The target is a peptidyl-prolyl cis-trans isomerase from Actinomycetota.

Target sequence (residues unprefixed): MLETSSNGLPAVTANAGEAPTITAPTGAAPTTLQTQDIIVGTGTEIQASSTLTVHYTLMTWSNGSIVESSWSGGQPATFPLAGVIAGWQQGLPGAKVGGRRLLVIPADLGYGPNGSGPIGPNETLIFVVDIIAVS

Starting antibody Fv (heavy chain H: and light chain L:, each numbered sequentially): VH: EVQLVQSGAEVKKPGASVKVSCKASGYTFTNHAIHWVRQAPGQGLEWIGGINPYLDVKKYRRKFQGRVTMTADTSTSTVYMELSSLRSEDTAVYYCTRLKNYILRFYLDYWGQGTLVTVSS VL: DVQVTQSPSSLSASVGDRVTITCRSSQSLLDSFGENYLSWYLHKPGKAPQLLIYGVSNRASGVPDRFSGSGSGTDFTLTISSLQPEDFATYYCLQSFGWSGTFGQGTKVEIK

Predicted complex (target, then binder):
């Protein structure tokens, strides 16, 4: 199991093809979007108009809880980049198929002061996104 | 407070164009797409299209392709919808609305007050 | 394309009645995570539409708890447990995936 961690960001395993383990964060959440490539991809690059097929894991910073994971259902998810939260729109361009990218997303680029469904108010999001295909 | 304020009512002749504005306030403009929905008299709500102001990506319902253009001005936090080659069946109230995500889905959480566009000879 | 049909097209009811509106999709709206891409809106004459329910069953901020949503896959229900005079409106379901959406044709609720 490989861990990578930088500047107080959560450590994430580089186990390609398997669900990541994300070390629950401690301390204050970043106030700006943070990105880190855990695995550098070599395939097709994400563009503004792309439709993405990904695996992802969502953890909330406040309590280290896994809220949502495509790995649990065993199938990747597909959606246009333009139709997801701002943190993805800003943080994923330039990532390539075969890569794994950590995104630490402040609430303003996530679900905001009101939250959404299982996500509470002003929540900082930890996403780990595996890029499976780009079209 | 999130607000979407639209331009005023328009009366147009068949074959003309109309451009409706939607000024957003109370949130970071580039963090949310703006969609347009209309309601013709006696009809239900009809989705027209949307624009993502951060990515500058637009998508239109197929029946409006070629007649609708959406643009965003980030300096004024304003989206515009222009509908050309107007017909009488384009008479409707046009609403702008803000897209908010819930994981892989969206819903429309804030709406403009609506702009009546009347197309008559 | 996904088609969404509401039932009934209209109804009349008295204050205090329980009202049920259904929305049926031509394709399953359930994704691989167990989430459905359906929401409900209220529209009164002369006013902008208002979000009531998102993600099938989540009430939007400020929406009274007499409004509830349920369902999965192709069949969804909006329920008003005790109809109030201010609930006279047309109700719409919306299926939404990615960028595009389809509204149901609407259900007009009239107070007797």
């Amino acid at each position: 199991m490989l861990e990578t961690s930088s500047n107080g960001l959560p450590a994430v395993t580089a186990n390609a093809g398997e669900a990541p383990t994300i070390t629950a964060p401690t301390g204050a959440a970043p106030t700006t979007l943070q990105t880190q490539d855990i695995i550098v991809g070599t395939g097709t690059e994400i563009q503004a108009s792309s439709t993405l097929t990904v695996h992802y894991t969502l953890m909330t910073w406040s309590n280290g809880s896994i809220v949502e994971s495509s790995w649990s259902g065993g199938q990747p998810a597909t959606f246009p980049l333009a139709g997801v939260i701002a943190g993805w729109q800003q943080g994923l361009p330039g990532a390539k198929v075969g890569g794994r990218r950590l995104l630490v997303i402040p609430a303003d680029l996530g679900y905001g002061p009101n939250g959404s469904g299982p996500i509470g108010p002003n929540e900082t999001l930890i996403f780990v996104v595996d890029i499976i295909a780009v079209s | 407070e999130v607000q979407l304020v639209q331009s005023g009512a328009e009366v147009k002749k068949p074959g003309a164009s109309v451009k409706v504005s939607c000024k957003a306030s109370g949130y970071t403009f580039t963090n949310h797409a703006i969609h347009w929905v209309r309601q013709a008299p006696g009809q239900g709500l009809e989705w027209i299209g949307g624009i993502n102001p951060y990515l500058d990506v637009k998508k239109y319902r197929r029946k409006f392709q070629g007649r609708v253009t959406m643009t965003a001005d980030t300096s004024t936090s304003t989206v515009y919808m222009e509908l050309s080659s107007l017909r009488s069946e384009d008479t409707a109230v046009y609403y702008c609305t803000r897209l908010k995500n819930y994981i892989l889905r969206f819903y429309l959480d804030y709406w403009g007050q609506g702009t009546l566009v009347t197309v008559s000879s | 394309d996904v088609q969404v049909t509401q039932s009934p097209s209209s109804l009349s009811a008295s204050v205090g009645d329980r009202v049920t509106i259904t929305c049926r999709s031509s394709q399953s709206l359930l994704d691989s995570f167990g989430e459905n891409y359906l929401s409900w809106y209220l529209h009164k004459p002369g006013k902008a539409p208002q979000l009531l329910i998102y993600g099938v069953s989540n009430r939007a901020s400020g929406v009274p708890d007499r409004f509830s949503g349920s369902g999965s896959g192709t069949d969804f229900t909006l329920t008003i447990s005790s109809l109030q005079p201010e609930d006279f409106a047309t109700y719409y379901c919306l299926q939404s995936f990615g960028w595009s959406g389809t509204f149901g044709q609407g259900t007009k609720v009239e107070i007797k």

All structures here are modeled, and the effects on binding are estimates that no experiment has tested.

## Mutant 1

What does H:N31K, in CDR-H1, do to binding?

Predicted binding is greatly reduced. The asparagine rests against target A86 and hydrogen-bonds to the side chain and backbone of D108. Lysine probably cannot reproduce that geometry despite its complementary charge, though the mutant cannot be reliably placed.

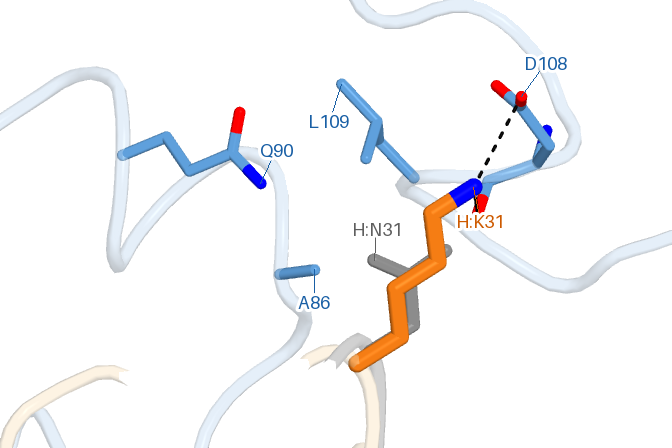
H:N31K is shown with target A86, Q90, D108 and L109 (old side chain gray, new orange, target blue). Throughout, dashed lines are the polar contacts of just the one model drawn; the discussion ignores those that don't recur across predictions.

## Mutant 2

How does H:N52T fare in CDR-H2?

This mutant is less likely to bind, by the model. Asparagine hydrogen-bonds to target Q89 and the A82 backbone. Threonine's placement is uncertain, but its shorter, branched side chain may not span these partners.

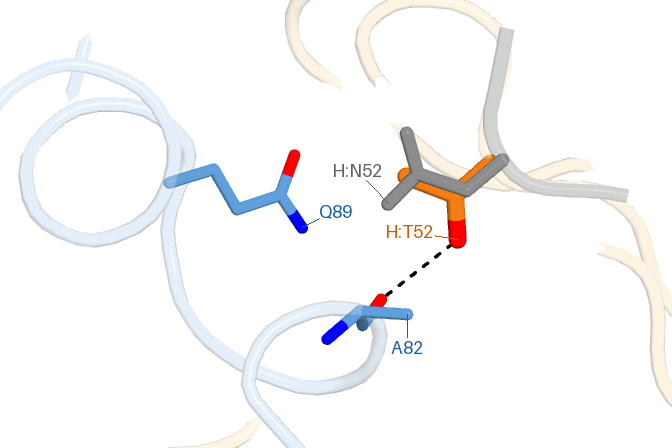
H:N52T is shown with target A82 and Q89.

## Mutant 3

What follows from pairing H:N31G with L:F97L in CDR-L3?

The pair is predicted to impair binding severely, and no dependable complex emerges. Glycine has no amide to offer target D108, a plausible cause. L:F97 has no stable target contact, but its substitution may also contribute.

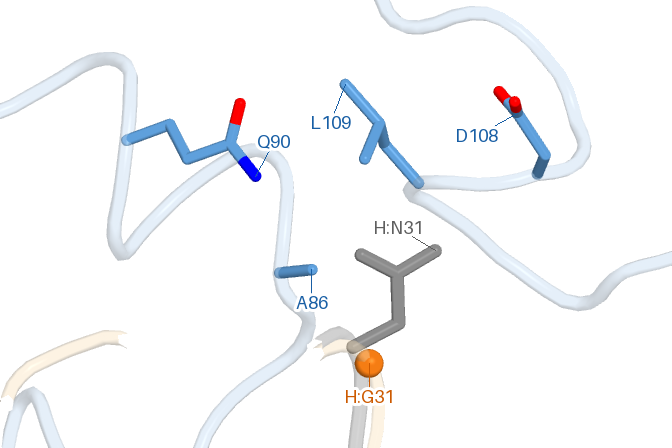
H:N31G appears beside target A86, Q90, D108 and L109.

## Mutant 4

What if L:F97L instead accompanies H:Y102T in CDR-H3?

Predicted binding is sharply reduced, with the binding mode unresolved. H:Y102 lies along target loop residues S116, G117 and P118, which threonine would probably cover less well. Neither substitution's effect is isolated.

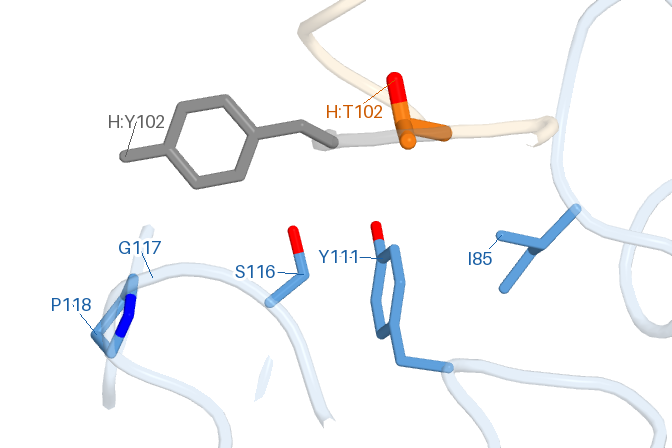
H:Y102T appears with target residues including S116, G117 and P118.

## Mutant 5

How does the model respond to L:G34S in CDR-L1?

Predicted binding is improved, and L:G34S joins the parent sequence. Glycine makes no lasting contact and serine only grazes target E68, so the contacts do not readily explain the gain.

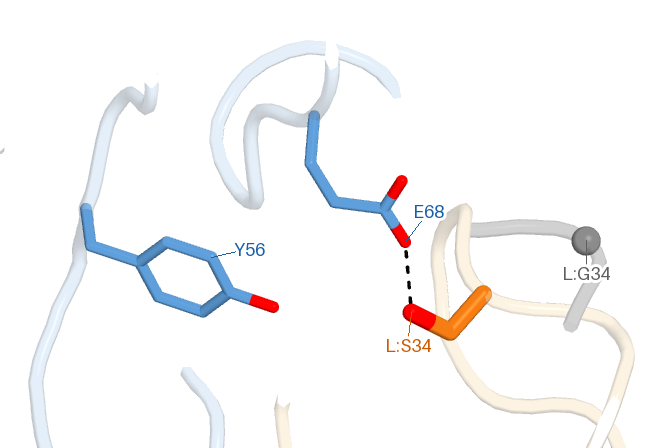
L:G34S is shown near target Y56 and E68, with the old binder overlaid on the new pose.

## Mutant 6

What is the effect of H:L104P in CDR-H3?

It is predicted to impair binding. Proline keeps leucine's contact with target F79, but H:N52 no longer packs against target A82. Proline's constrained backbone may shift how the antibody sits.

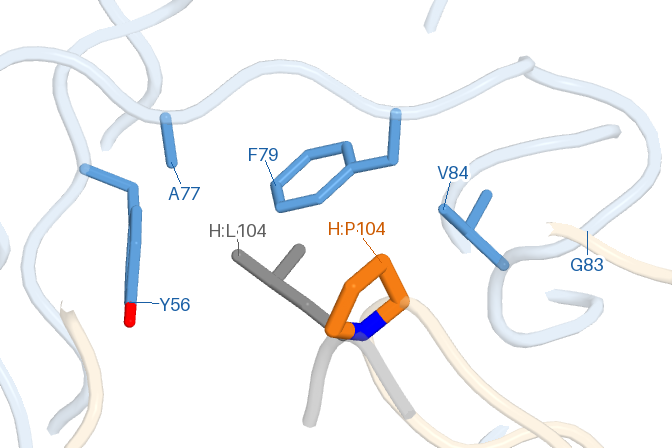
H:L104P appears with target residues including Y56, F79 and V84.

## Mutant 7

What happens when H:I103Y in CDR-H3 accompanies L:F33S in CDR-L1?

The mutant is more likely to bind, by the model, and both substitutions enter the parent sequence. Tyrosine trades isoleucine's contact with target Y56 for L58, V67, E68 and P118, keeping the backbone hydrogen bond to Y111. H:L104 also gains target W88.

Meanwhile, L:F33's packing against target Y56, E68, S69 and S70 gives way to glancing serine contacts with S70 and Q75–A77. The smaller residue may make room for the tyrosine ring, but neither substitution can be credited alone.

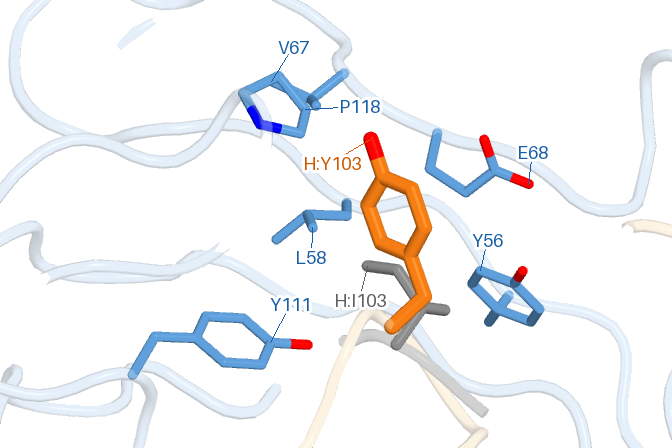
H:I103Y is drawn among target Y56, L58, V67, E68, Y111 and P118.

## Mutant 8

How do H:Y107F in CDR-H3 and L:E35R in CDR-L1 fare together?

Predicted binding is reduced. Arginine replaces a like-charge encounter with target E68 by packing and a salt bridge, but phenylalanine, lacking a hydroxyl, loses the hydrogen bond to target S116. That loss may outweigh the bridge, or arginine may carry its own cost.

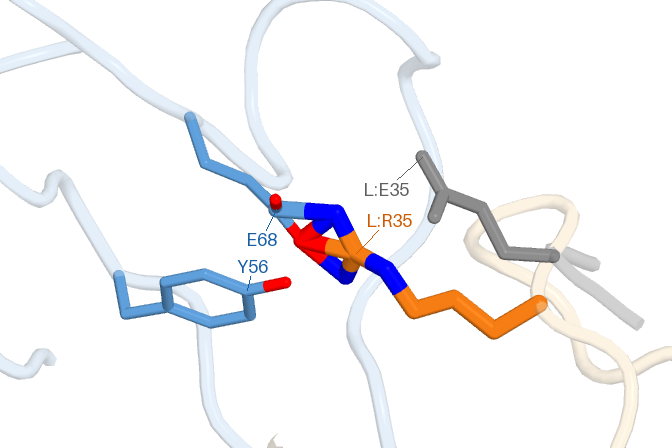
L:E35R is shown with target Y56 and E68.

## Mutant 9

What does H:N101L do in CDR-H3?

It is predicted to impair binding greatly. Leucine still nestles against target V84 and I85 but loses asparagine's hydrogen bonds to the G83 and I85 backbone, probably leaving polar groups unsatisfied. H:L104 also loses target W88. Target E68 gains a salt bridge with H:R105 and a hydrogen bond with L:S33, but now lies near the acidic L:D31.

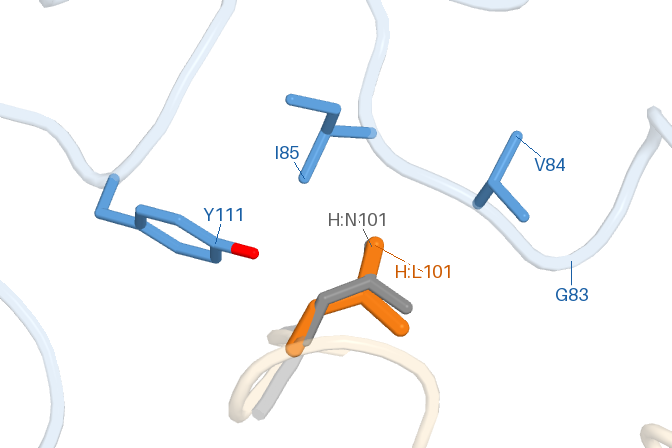
H:N101L is drawn among target G83, V84, I85 and Y111.

## Mutant 10

What comes of combining H:Y103P with L:S100L in CDR-L3?

By the model, this mutant is far less likely to bind, and its pose is uncertain. Proline removes the aromatic ring and the backbone NH, which may disrupt both the packing and the hydrogen bond to target Y111. L:S100 has no consistent target contact, though its substitution could matter indirectly.

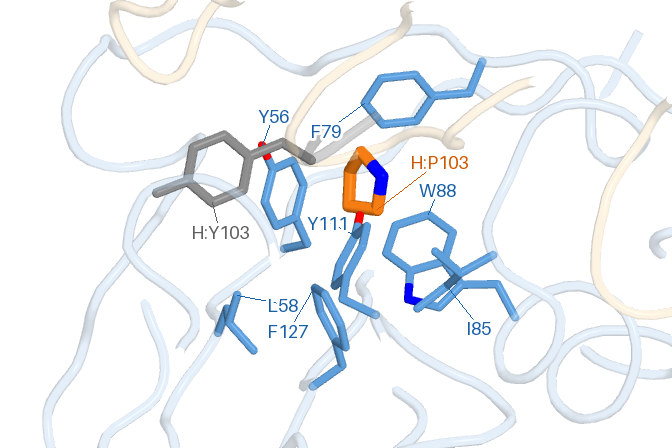
H:Y103P appears with target residues including Y56, L58 and Y111.

## Mutant 11

And if H:Y103P is paired with H:L104P?

Predicted binding is greatly reduced, with no reliable bound arrangement. Along with the tyrosine goes a leucine that now contacts target Y56, F79 and W88. Adjacent prolines may also distort CDR-H3.

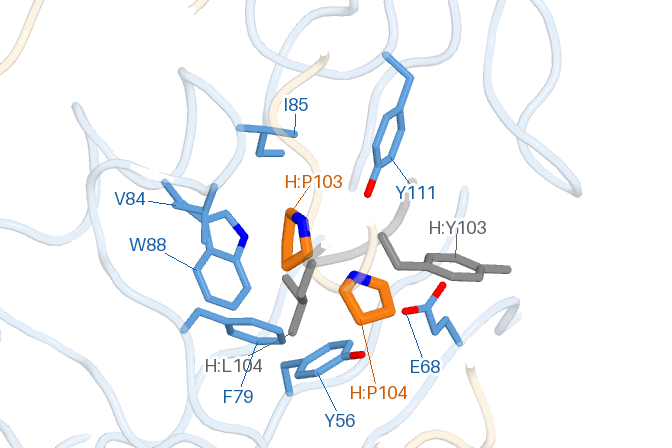
H:Y103P and H:L104P appear with target residues including Y56, F79, W88 and Y111.

## Mutant 12

How does H:L104P alone affect the current parent sequence?

It is predicted to impair binding severely, more than in mutant 6. Proline now holds no stable target contact, H:K100 loses its grip on target Y111, and H:N101 loses its hydrogen bond to target G83. The disturbance seems to spread along the loop, perhaps because leucine is more thoroughly packed in this parent sequence.

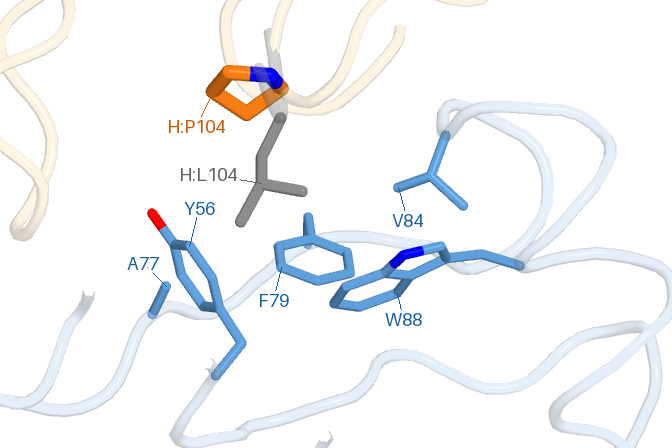
H:L104P is shown with target Y56, A77, F79, V84 and W88.

## Mutant 13

What about H:L55I in CDR-H2 with the framework substitution L:Y54G?

The model finds this mutant much less likely to bind and cannot place it convincingly. Isoleucine's branching may fit poorly where leucine meets target A48, L81, A82 and Q89. Glycine removes a tyrosine that lies against target S116 and G117 and hydrogen-bonds to the G117 backbone. Either change could dominate.

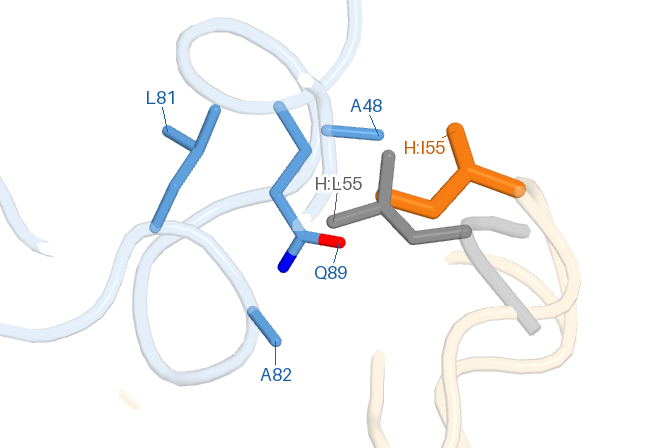
H:L55I is drawn among target A48, L81, A82 and Q89.

## Mutant 14

What does H:Y103N change?

Predicted binding is reduced. Asparagine keeps the backbone hydrogen bond to target Y111 and adds one to E68, but gives up L58, V67 and P118. Broad nonpolar contact appears to be worth more here than the added polar bond.

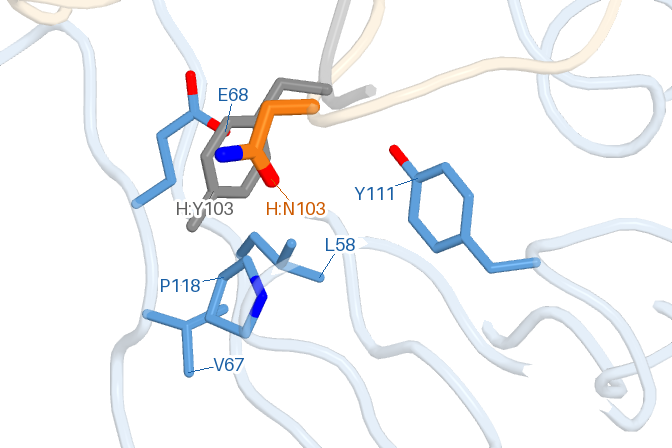
H:Y103N appears with target L58, V67, E68, Y111 and P118.

## Mutant 15

How does H:K100T in CDR-H3 fare alongside L:G98V in CDR-L3?

Together they are predicted to impair binding greatly, leaving the complex ill defined. Threonine is probably too short to match lysine's hydrogen bonds to the target backbone at Y111 and G115. Valine might also crowd a position where glycine just brushes target P80.

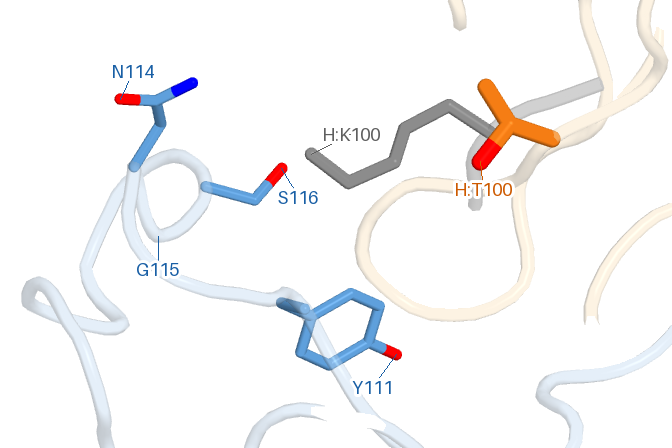
H:K100T is shown with target Y111, N114, G115 and S116.

## Mutant 16

What results from H:Y54F and H:L55N, neighbors in CDR-H2?

Predicted binding is sharply reduced, with no trustworthy pose. Phenylalanine could preserve tyrosine's packing against target Q89 and Q90, whereas polar asparagine seems ill suited to leucine's largely nonpolar patch around target L81. Their separate effects remain unknown.

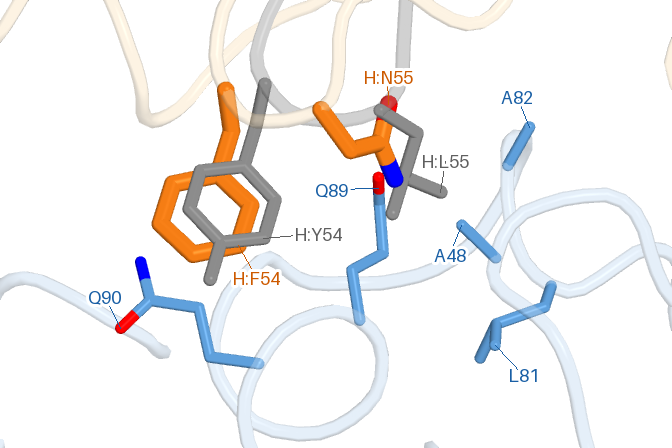
H:Y54F and H:L55N appear with target A48, L81, A82, Q89 and Q90.

## What the predictions favor

The best design carries L:G34S, H:I103Y and L:F33S. Its interface is confidently modeled, and it is predicted to be far more likely to bind than the starting antibody.

Final sequence: VH: EVQLVQSGAEVKKPGASVKVSCKASGYTFTNHAIHWVRQAPGQGLEWIGGINPYLDVKKYRRKFQGRVTMTADTSTSTVYMELSSLRSEDTAVYYCTRLKNYYLRFYLDYWGQGTLVTVSS VL: DVQVTQSPSSLSASVGDRVTITCRSSQSLLDSSSENYLSWYLHKPGKAPQLLIYGVSNRASGVPDRFSGSGSGTDFTLTISSLQPEDFATYYCLQSFGWSGTFGQGTKVEIK

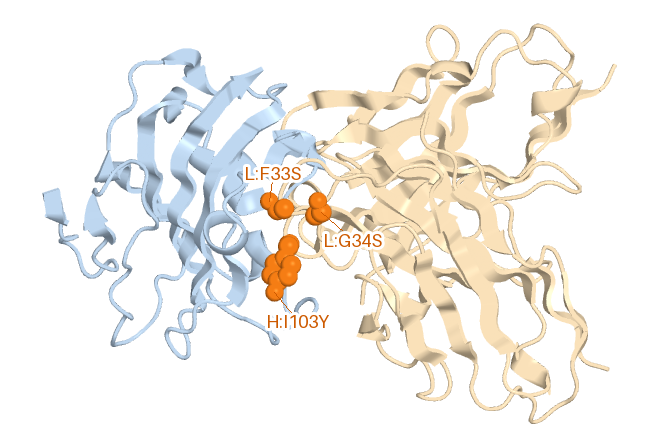
The final complex shows the target in pale blue, the binder in pale orange and the substituted side chains as orange spheres.

The predictions favor an interface centered on CDR-H3, with a large aromatic at H:103 reaching target L58, V67 and P118, and leucine at H:104 against target Y56, F79 and W88. Well-fitted polar groups matter too: asparagines at H:31, H:52 and H:101 all hydrogen-bond to the target backbone. Serine is preferred to glycine at L:34.

Paired substitutions give more tentative support to lysine at H:100, leucine at H:55, a small residue at L:33, and tyrosines at H:102, H:107 and L:54 along the target's S116–P118 loop.

The predictions disfavor proline at H:104 and probably H:103, replacing the hydrogen-bonding asparagines, and shrinking the aromatic at H:103. A new salt bridge or hydrogen bond to target E68 does not improve predicted binding in any of these mutants, each of which also gives up existing contacts.